Designing an antibody Fv against a Streptomyces acyl carrier protein

The target is an acyl carrier protein from an unclassified Streptomyces, possibly one domain of a larger chain.

Target sequence: MTVQEDQQVHPAQPAQTAVPVPPVQSVADVRVVEQQLCELFAEVLGLPDIDPQDSFFDLGGHSLLASRLVRSVSTRYGVKVPLRRFYEAPTAAAVAQHLHTA

Starting Fv: VH: QVQLQESGPGLVKPSQTLSLSCTVSGGSINGRASVWSWIRQYPGKGLEWIGYIYYKGTTSYNPSLKSRITISQHTSENQFSLKLNSVTVADTAVYYCARYSPSGSDGVATTIWGQGTMVTVSS VL: QSVLTQPPSASGSPGQSVTISCTGTSSDIGLYDHVSWYQHHPGKAPKLIISEVSNRPSGVPDRFSGSKSGNTASLTVSGLQAEDEAEYYCSSGPSSKKYVFGGGTKLTVL

Computed backbone of the complex, before any changes:
């Protein structure tokens, strides 16, 4: 990453680098990604945590949040998660498997 | 229909442990995705979050208080509790328990509060 | 400790609108929609009036509304009535293992 030297203007600085991660290749990698996705789900939903098999929609998710989630996943992991596929299996475990097999 | 009621002593001596219970009625302490919090209001000041216990048993505590806090579930009594160790007069406050529940597909995220209980720390 | 910043006081005459601000970090407010507003009359339990930035629970009058822009959430009380005189608190959470409150705003109806 080549960063233009810049501005320490304000403390509110969500300098989020959208660095794709490699596809998940092993059982250990899948479990690490699954835990990362549980954390992302929890952040999006406004909850302390969630289990890998929890349905996003049973925990307060809705279409706008789902769109934000899948976009964040696609950006972070470099693998597109179609929104339709997410609706069919809206869990951290299912997304982790999709990332593993893509 | 969910109601919360705080209970415990109204007077505690300095250096002792403050113990409070919150009794839940009209719902279960194990309600999915429920976040059970303790919050207090020091006289003449705003609200301060103390900590929570999540329906699964996971806790999170206010960093400024965390060394003195224990929050526990008591599923058979449908209660959750607060213990605050080594109290001083600075811990004199109205203590509230509260439940946060996320919105579902048809609902709105809600927070329900107990009526509060005054705790005075004094010799 | 993390605190959401509110003005300590606000005032308006009956029938006017008043807006109370709540400023935090991007993780508290800007990135996610986990802001709630509570009305607190002395001697009573706090009452939820807005959740998820702008959602109004059943039974809350529609003259209460919420919004956000950047890292600042806002509560607007339109058509002020005497019973609106209370303390108002914003909160963010409980995501990311924290739950933070604003310092509160005392709203006076003149």
């Amino acid at each position: 990453m080549t960063v233009q030297e810049d501005q320490q203007v304000h403390p509110a600085q969500p300098a989020q680098t959208a660095v794709p991660v490699p596809p998940v290749q092993s059982v250990a990698d899948v479990r690490v990604v699954e835990q990362q996705l549980c954390e992302l789900f929890a952040e999006v939903l406004g909850l302390p945590d969630i289990d890998p098999q929890d349905s996003f929609f049973d925990l307060g998710g809705h279409s706008l949040l789902a769109s934000r989630l899948v976009r964040s996943v696609s950006t972070r992991y470099g693998v597109k998660v179609p929104l339709r596929r997410f609706y069919e299996a809206p869990t951290a475990a299912a997304v982790a498997q999709h990332l593993h097999t893509a | 229909q969910v109601q919360l009621q705080e209970s415990g002593p109204g007077l505690v001596k300095p250096s002792q442990t403050l113990s409070l219970s919150c009794t839940v009625s009209g719902g279960s302490i194990n309600g999915r995705a429920s976040v059970w919090s303790w919050i207090r209001q020091y006289p003449g000041k705003g609200l301060e979050w103390i900590g929570y216990i999540y329906y699964k048993g996971t806790t999170s505590y206010n960093p400024s208080l965390k060394s003195r806090i224990t929050i526990s579930q008591h599923t058979s009594e449908n209660q959750f509790s607060l213990k605050l160790n080594s109290v001083t007069v600075a811990d004199t406050a109205v203590y509230y328990c509260a439940r946060y529940s996320p919105s579902g597909s048809d609902g709105v995220a809600t927070t329900i509060w107990g009526q509060g209980t005054m705790v005075t720390v004094s010799s | 400790q993390s605190v959401l910043t509110q003005p300590p006081s606000a005032s308006g005459s009956p029938g006017q609108s008043v807006t109370i601000s709540c400023t935090g970090t991007s993780s508290d407010i800007g990135l996610y929609d986990h802001v709630s507003w509570y009305q607190h009359h002395p001697g009573k339990a706090p009452k939820l009036i807005i959740s998820e930035v702008s959602n109004r629970p059943s039974g809350v009058p529609d003259r209460f509304s919420g919004s956000k822009s950047g890292n600042t959430a806002s509560l607007t009380v339109s058509g002020l009535q005497a019973e609106d005189e209370a303390e108002y608190y914003c909160s963010s959470g409980p995501s990311s293992k924290k739950y933070v409150f604003g310092g509160g705003t005392k709203l006076t109806v003149l």

The site runs from helical E43, V44 and L45 through a loop containing G46, L47, P48 and the acidic D49, D51 and D54, with L59 and R68 also involved. Binder residues are marked HC (heavy chain) or LC (light chain), and unmarked residues are the target's. Numbering is sequential along each chain rather than by an antibody scheme.

All structures and binding effects here are model predictions, not experimental findings. Each round applies swaps to the parent, the best design so far.

Round 1. Introducing HC K56E + LC S95D is predicted to lower binding sharply. In the parent, HC K56 forms salt bridges with D49 and D51, and LC S95 rests against G46. The variant cannot be placed reliably, but adding two negative charges beside an acidic loop plausibly causes repulsion. The starting design remains the parent.

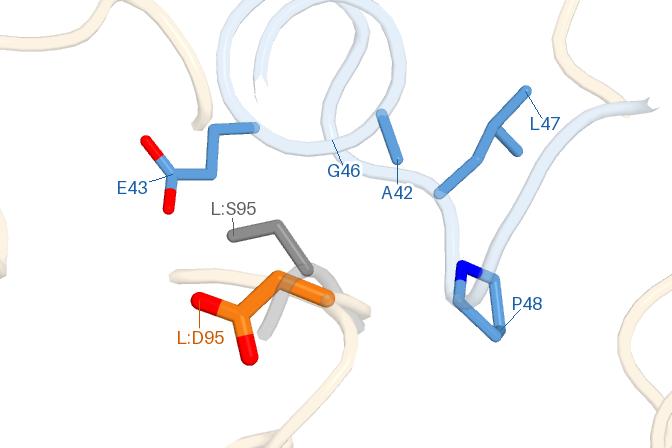
LC S95D near E43, G46 and L47, with the old side chain gray, the new one orange and target residues blue. Each close-up shows one of several predicted models, with close polar atoms joined by dashes; some don't hold up in repeat predictions, and the text doesn't count them.

Round 2. The HC P102G + HC S103N variant's predicted affinity probably stays level with the parent's. Glycine gives up the proline's packing against L47 and L59. Where serine only grazed G60, asparagine hydrogen-bonds to the backbone of V44 and L45, perhaps compensating. Neither swap is kept.

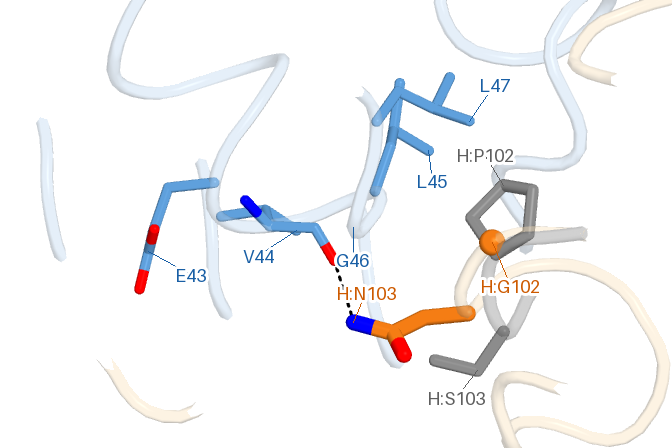
HC P102G + HC S103N beside V44, L45 and L47, with the old binder overlaid on the new pose.

Round 3. The computed affinity of HC Y54F + LC Y32G, set against the parent, comes out behind. Phenylalanine still covers P48 and D49 but loses the tyrosine's hydrogen bond to the D49 backbone. Glycine removes the LC Y32 ring, which lay against E43 and V44 and hydrogen-bonded to E43. Either loss could be responsible, and both tyrosines stay.

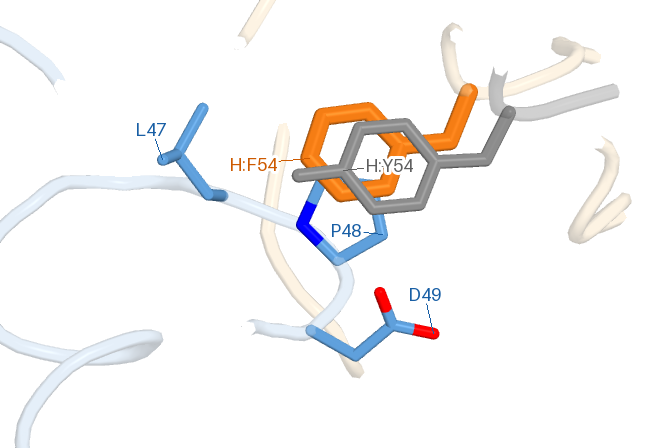
HC Y54F beside L47, P48 and D49.

Round 4. As for HC Y54H + LC S96N, the binder ends up binding far worse in the model. Histidine replaces the tyrosine covering P48 and D49, while asparagine replaces a serine that just brushed E43 and L47. No dependable complex emerges to show which swap matters, and the parent stands.

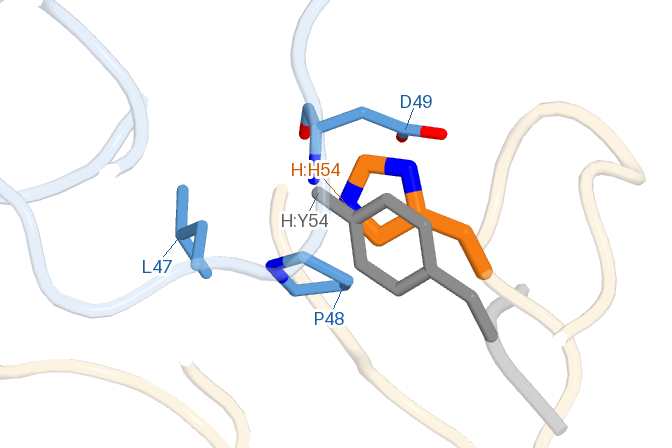
HC Y54H with L47, P48 and D49.

Round 5. Once HC P102A + HC S103N is made, the binder is expected to grip about as tightly as the parent. Alanine keeps the proline's contact with L47 but not L59. Asparagine settles against G60 and hydrogen-bonds to the D58 backbone. The trade appears even, and the pair is not adopted.

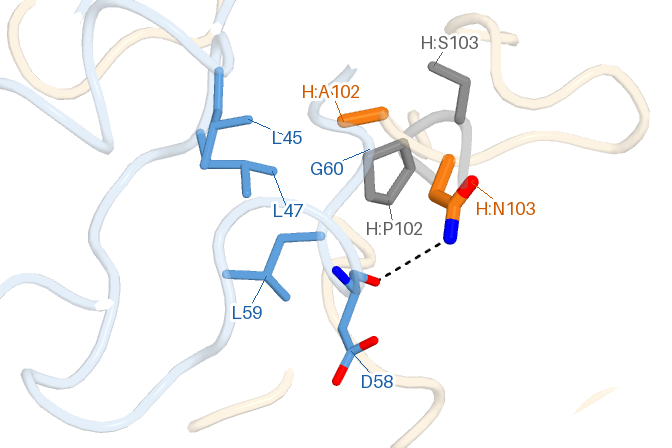
HC P102A + HC S103N near L47, D58, L59 and G60.

Round 6. The HC A33G + HC V108R variant is compared with the parent, and its predicted binding is judged better. Glycine loosens the alanine's contact with L47. Valine had no stable partner, but the longer arginine lies against H62 and hydrogen-bonds to it. LC E52 also bonds to H62, and HC Y100 to the G46 backbone. This wider footprint may explain the gain, and the variant becomes the parent.

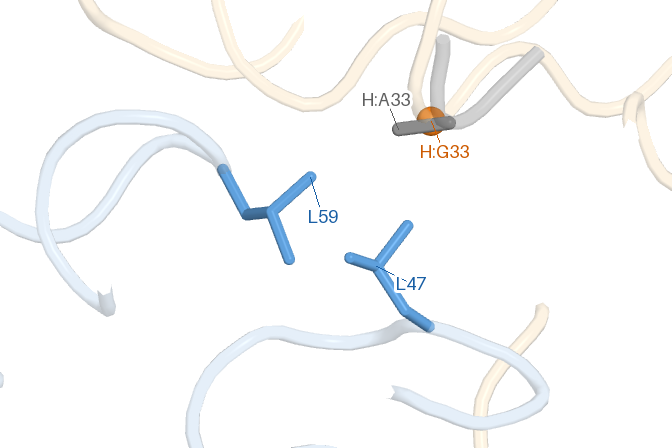
HC A33G beside L47 and L59.

Round 7. Introducing HC G107S + LC H34S is predicted to weaken binding greatly. LC H34 hydrogen-bonded to the backbone of E43 and G46 and leaned on L45 and G46, whereas the short serine scarcely reaches G46. HC S107 loses the glycine's light contact with G60 and H62, and the binder shifts. Losing the histidine's backbone bonds is a plausible cause. Both swaps are dropped.

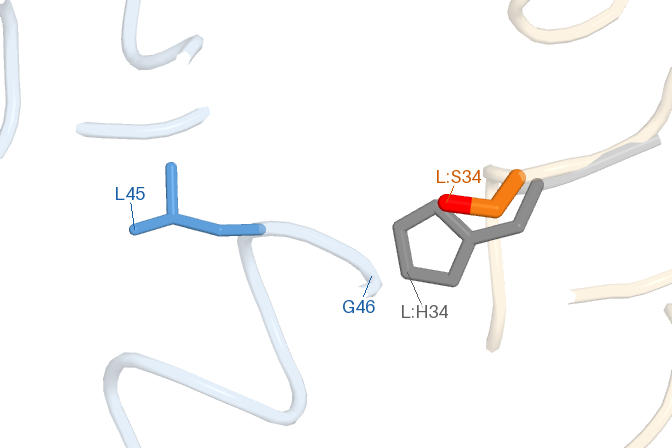
LC H34S near L45 and G46, with the old binder overlaid on the new pose.

Round 8. The HC Y54N + HC Y100D variant's modelled affinity probably sinks far below the parent's. Asparagine hydrogen-bonds to D49 but no longer covers P48. Aspartate loses the HC Y100 bond to G46 and brings negative charge toward an acidic site. New bonds from HC Y55 to D54 and HC T58 to D49 apparently cannot replace the two rings, so the parent stays.

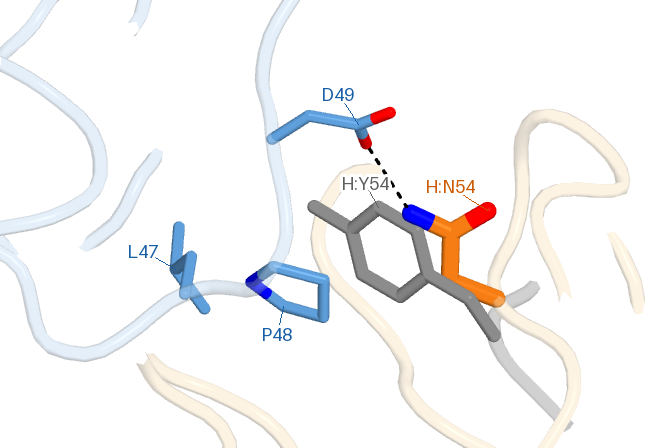
HC Y54N beside L47, P48 and D49.

Round 9. The predicted affinity of HC G33D + HC S103R comes out behind the parent's. Arginine reaches the F57 backbone and lies against G60, but aspartate finds no partner where glycine sat near L47 and L59. The binder moves, breaking the HC K56 salt bridge with D49. A charge may be unwelcome beside those leucines. The pair is discarded.

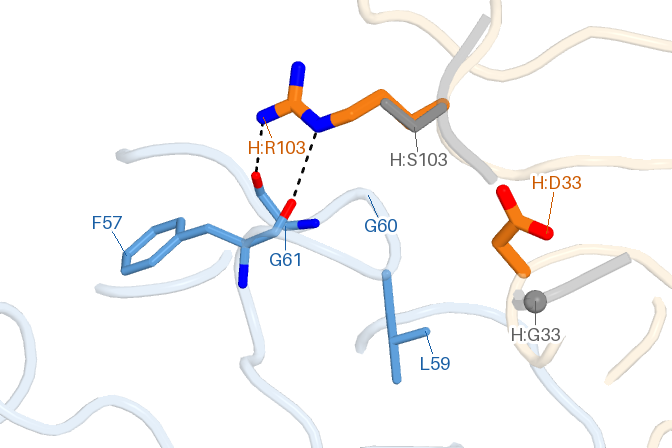
HC G33D + HC S103R near F57, L59 and G60, with the old binder overlaid on the new pose.

Round 10. As for HC P102A + HC S103N, now applied to the round 6 design, the binder ends up with better predicted binding. As in round 5, alanine retains L47 and releases L59, while asparagine engages the D58 backbone and G60. These contacts do not explain the different result, which suggests that a swap's value can depend on its background. This variant is the new parent.

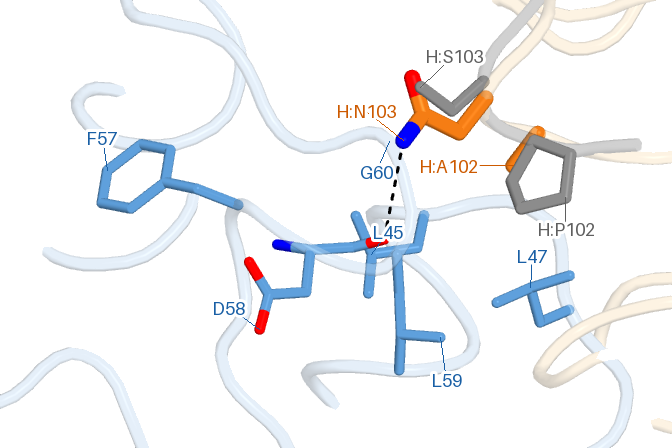
HC P102A + HC S103N with L47, D58, L59 and G60.

Round 11. Once HC Y54V + LC E52S is made, the binder is expected to grip more loosely than the parent. Valine hardly reaches P48 and loses the backbone bond to D49, while serine gives up the glutamate's bond to H62. The binder shifts, and new HC Y55 contacts with I50, D51 and D54 seem insufficient compensation. Neither swap is retained.

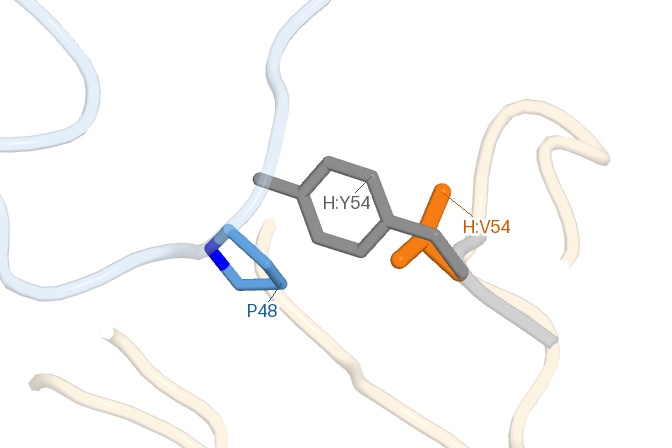
HC Y54V beside P48, with the old binder overlaid on the new pose.

Round 12. The LC S27P + LC E52K variant is weighed against the parent, and its modelled binding is judged worse. LC position 27 has no lasting contact before or after. Lysine exchanges the glutamate's bond to H62 for one to the L45 backbone. With round 11, this hints that the H62 bond matters, although proline could also strain its loop. The parent is unchanged.

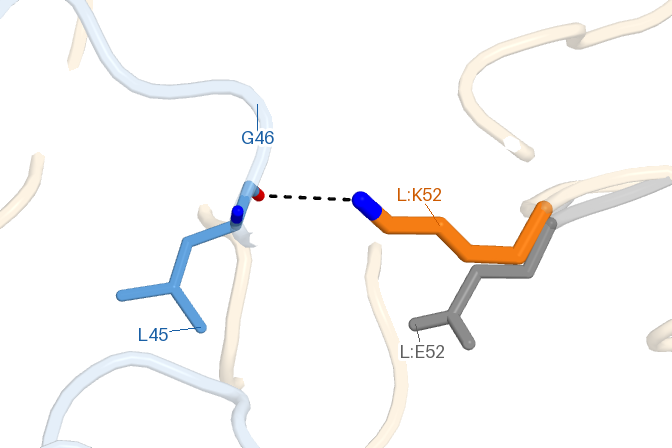
LC E52K near L45 and G46, with the old binder overlaid on the new pose.

Round 13. Introducing HC Y52L + LC G93T is predicted to lower binding. Leucine only skims P48, where tyrosine fitted closely; aromatic faces often suit proline rings. Threonine engages G46 no more than glycine did, and LC S95 loses its contact there. Poorer packing may account for the decline, and the swaps are set aside.

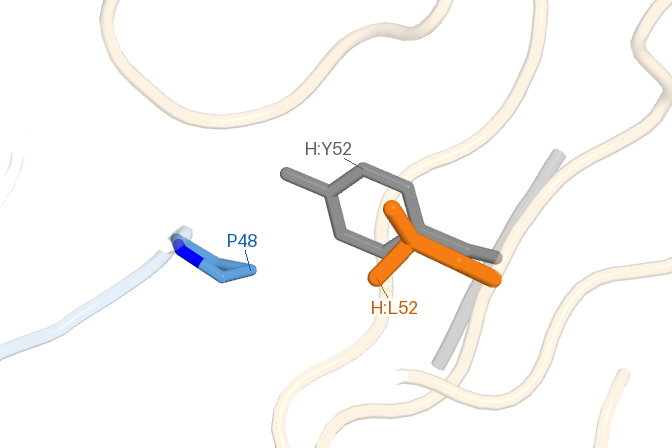
HC Y52L beside P48.

Round 14. The LC L31N + LC D33Q variant's computed affinity probably stays level with the parent's. LC position 31 has no stable contact in either form. Glutamine replaces the aspartate's salt bridge to R68 with a hydrogen bond and leans on L65, so that charge pair looks replaceable. The parent is kept.

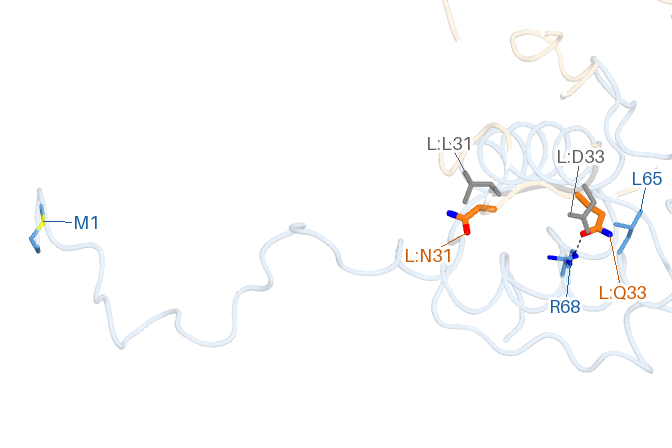
LC L31N + LC D33Q near M1, L65 and R68.

Round 15. The predicted affinity of HC K56R + LC Y32Q, set against the parent, comes out behind. Arginine keeps the lysine's salt bridges to D49 and D51 and adds D54. Glutamine, however, loses the tyrosine's hold on E43, and LC H34 loses its bond to the E43 backbone. The missing ring is the likelier cause, echoing round 3. Neither swap goes forward.

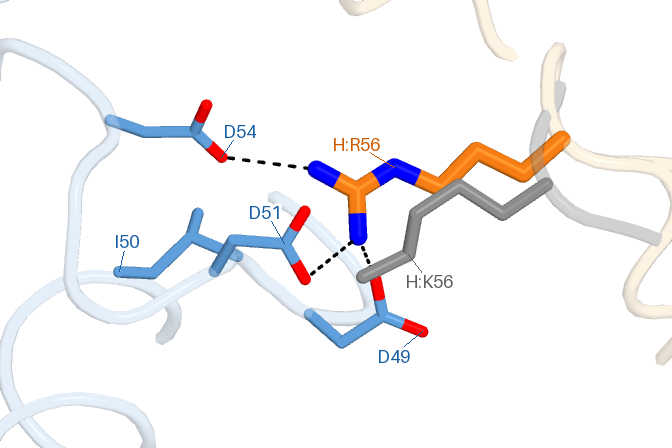
HC K56R with D49, D51 and D54.

Round 16. As for HC Y55I + LC S27R, the binder ends up binding worse in the model. Isoleucine loses the tyrosine's faint contact with D54, while arginine forms a salt bridge with E43 where serine had no partner. HC R32 leaves L59 for D51, and HC K56 lets go of D49. That rearrangement may outweigh the new bridges, and the parent stands.

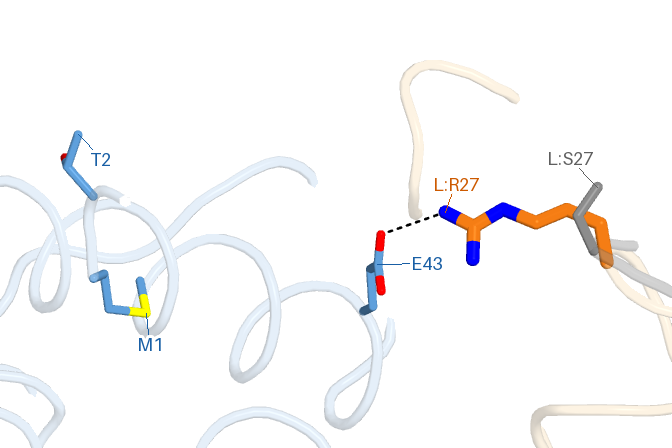
LC S27R near M1, T2 and E43.

Round 17. Once LC S26T + LC G93S is made, the binder is expected to grip more tightly than the parent. LC position 26 stays clear of the target. Serine nestles against G46, which glycine only grazed and threonine also failed to engage in round 13. A small side chain may fit this spot best. Both swaps are kept.

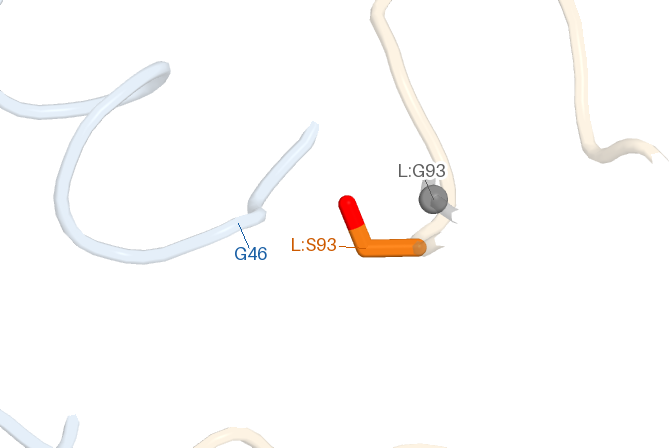
LC G93S beside G46.

The round 17 design is the best overall, carrying HC A33G + P102A + S103N + V108R and LC S26T + G93S. Its modelled interface is confident, and its predicted binding is far better than the start's.

Final Fv: VH: QVQLQESGPGLVKPSQTLSLSCTVSGGSINGRGSVWSWIRQYPGKGLEWIGYIYYKGTTSYNPSLKSRITISQHTSENQFSLKLNSVTVADTAVYYCARYSANGSDGRATTIWGQGTMVTVSS VL: QSVLTQPPSASGSPGQSVTISCTGTTSDIGLYDHVSWYQHHPGKAPKLIISEVSNRPSGVPDRFSGSKSGNTASLTVSGLQAEDEAEYYCSSSPSSKKYVFGGGTKLTVL

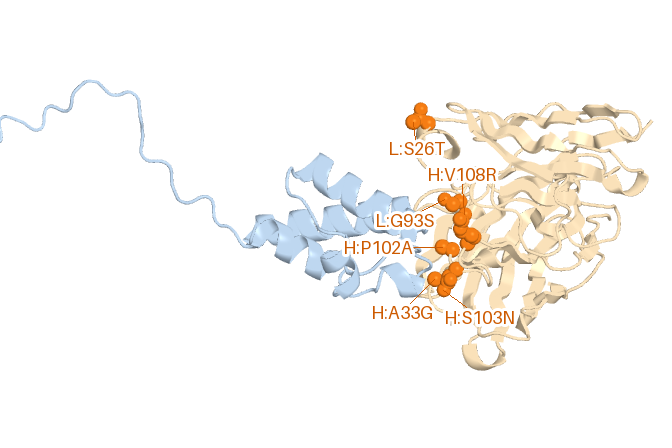
The final complex, with the target pale blue, the binder pale orange and side chains that differ from the start as orange spheres.

What does this target want? Because swaps always come in pairs, each preference is an inference. The predictions favor tyrosines at HC 52 and HC 54 around P48, and at LC 32 against E43 and V44. They favor a positive side chain at HC 56 for D49 and D51, and histidine at LC 34 to bond with the backbone from E43 to G46. HC R108 and LC E52 together hold H62. Compact residues suit the close approaches: HC A102 at L47, HC N103 at G60 and LC S93 at G46.

The predictions argue against adding acidic residues near the aspartate-rich loop, replacing the contacting aromatic rings with smaller side chains, and gaining a salt bridge at the cost of established packing.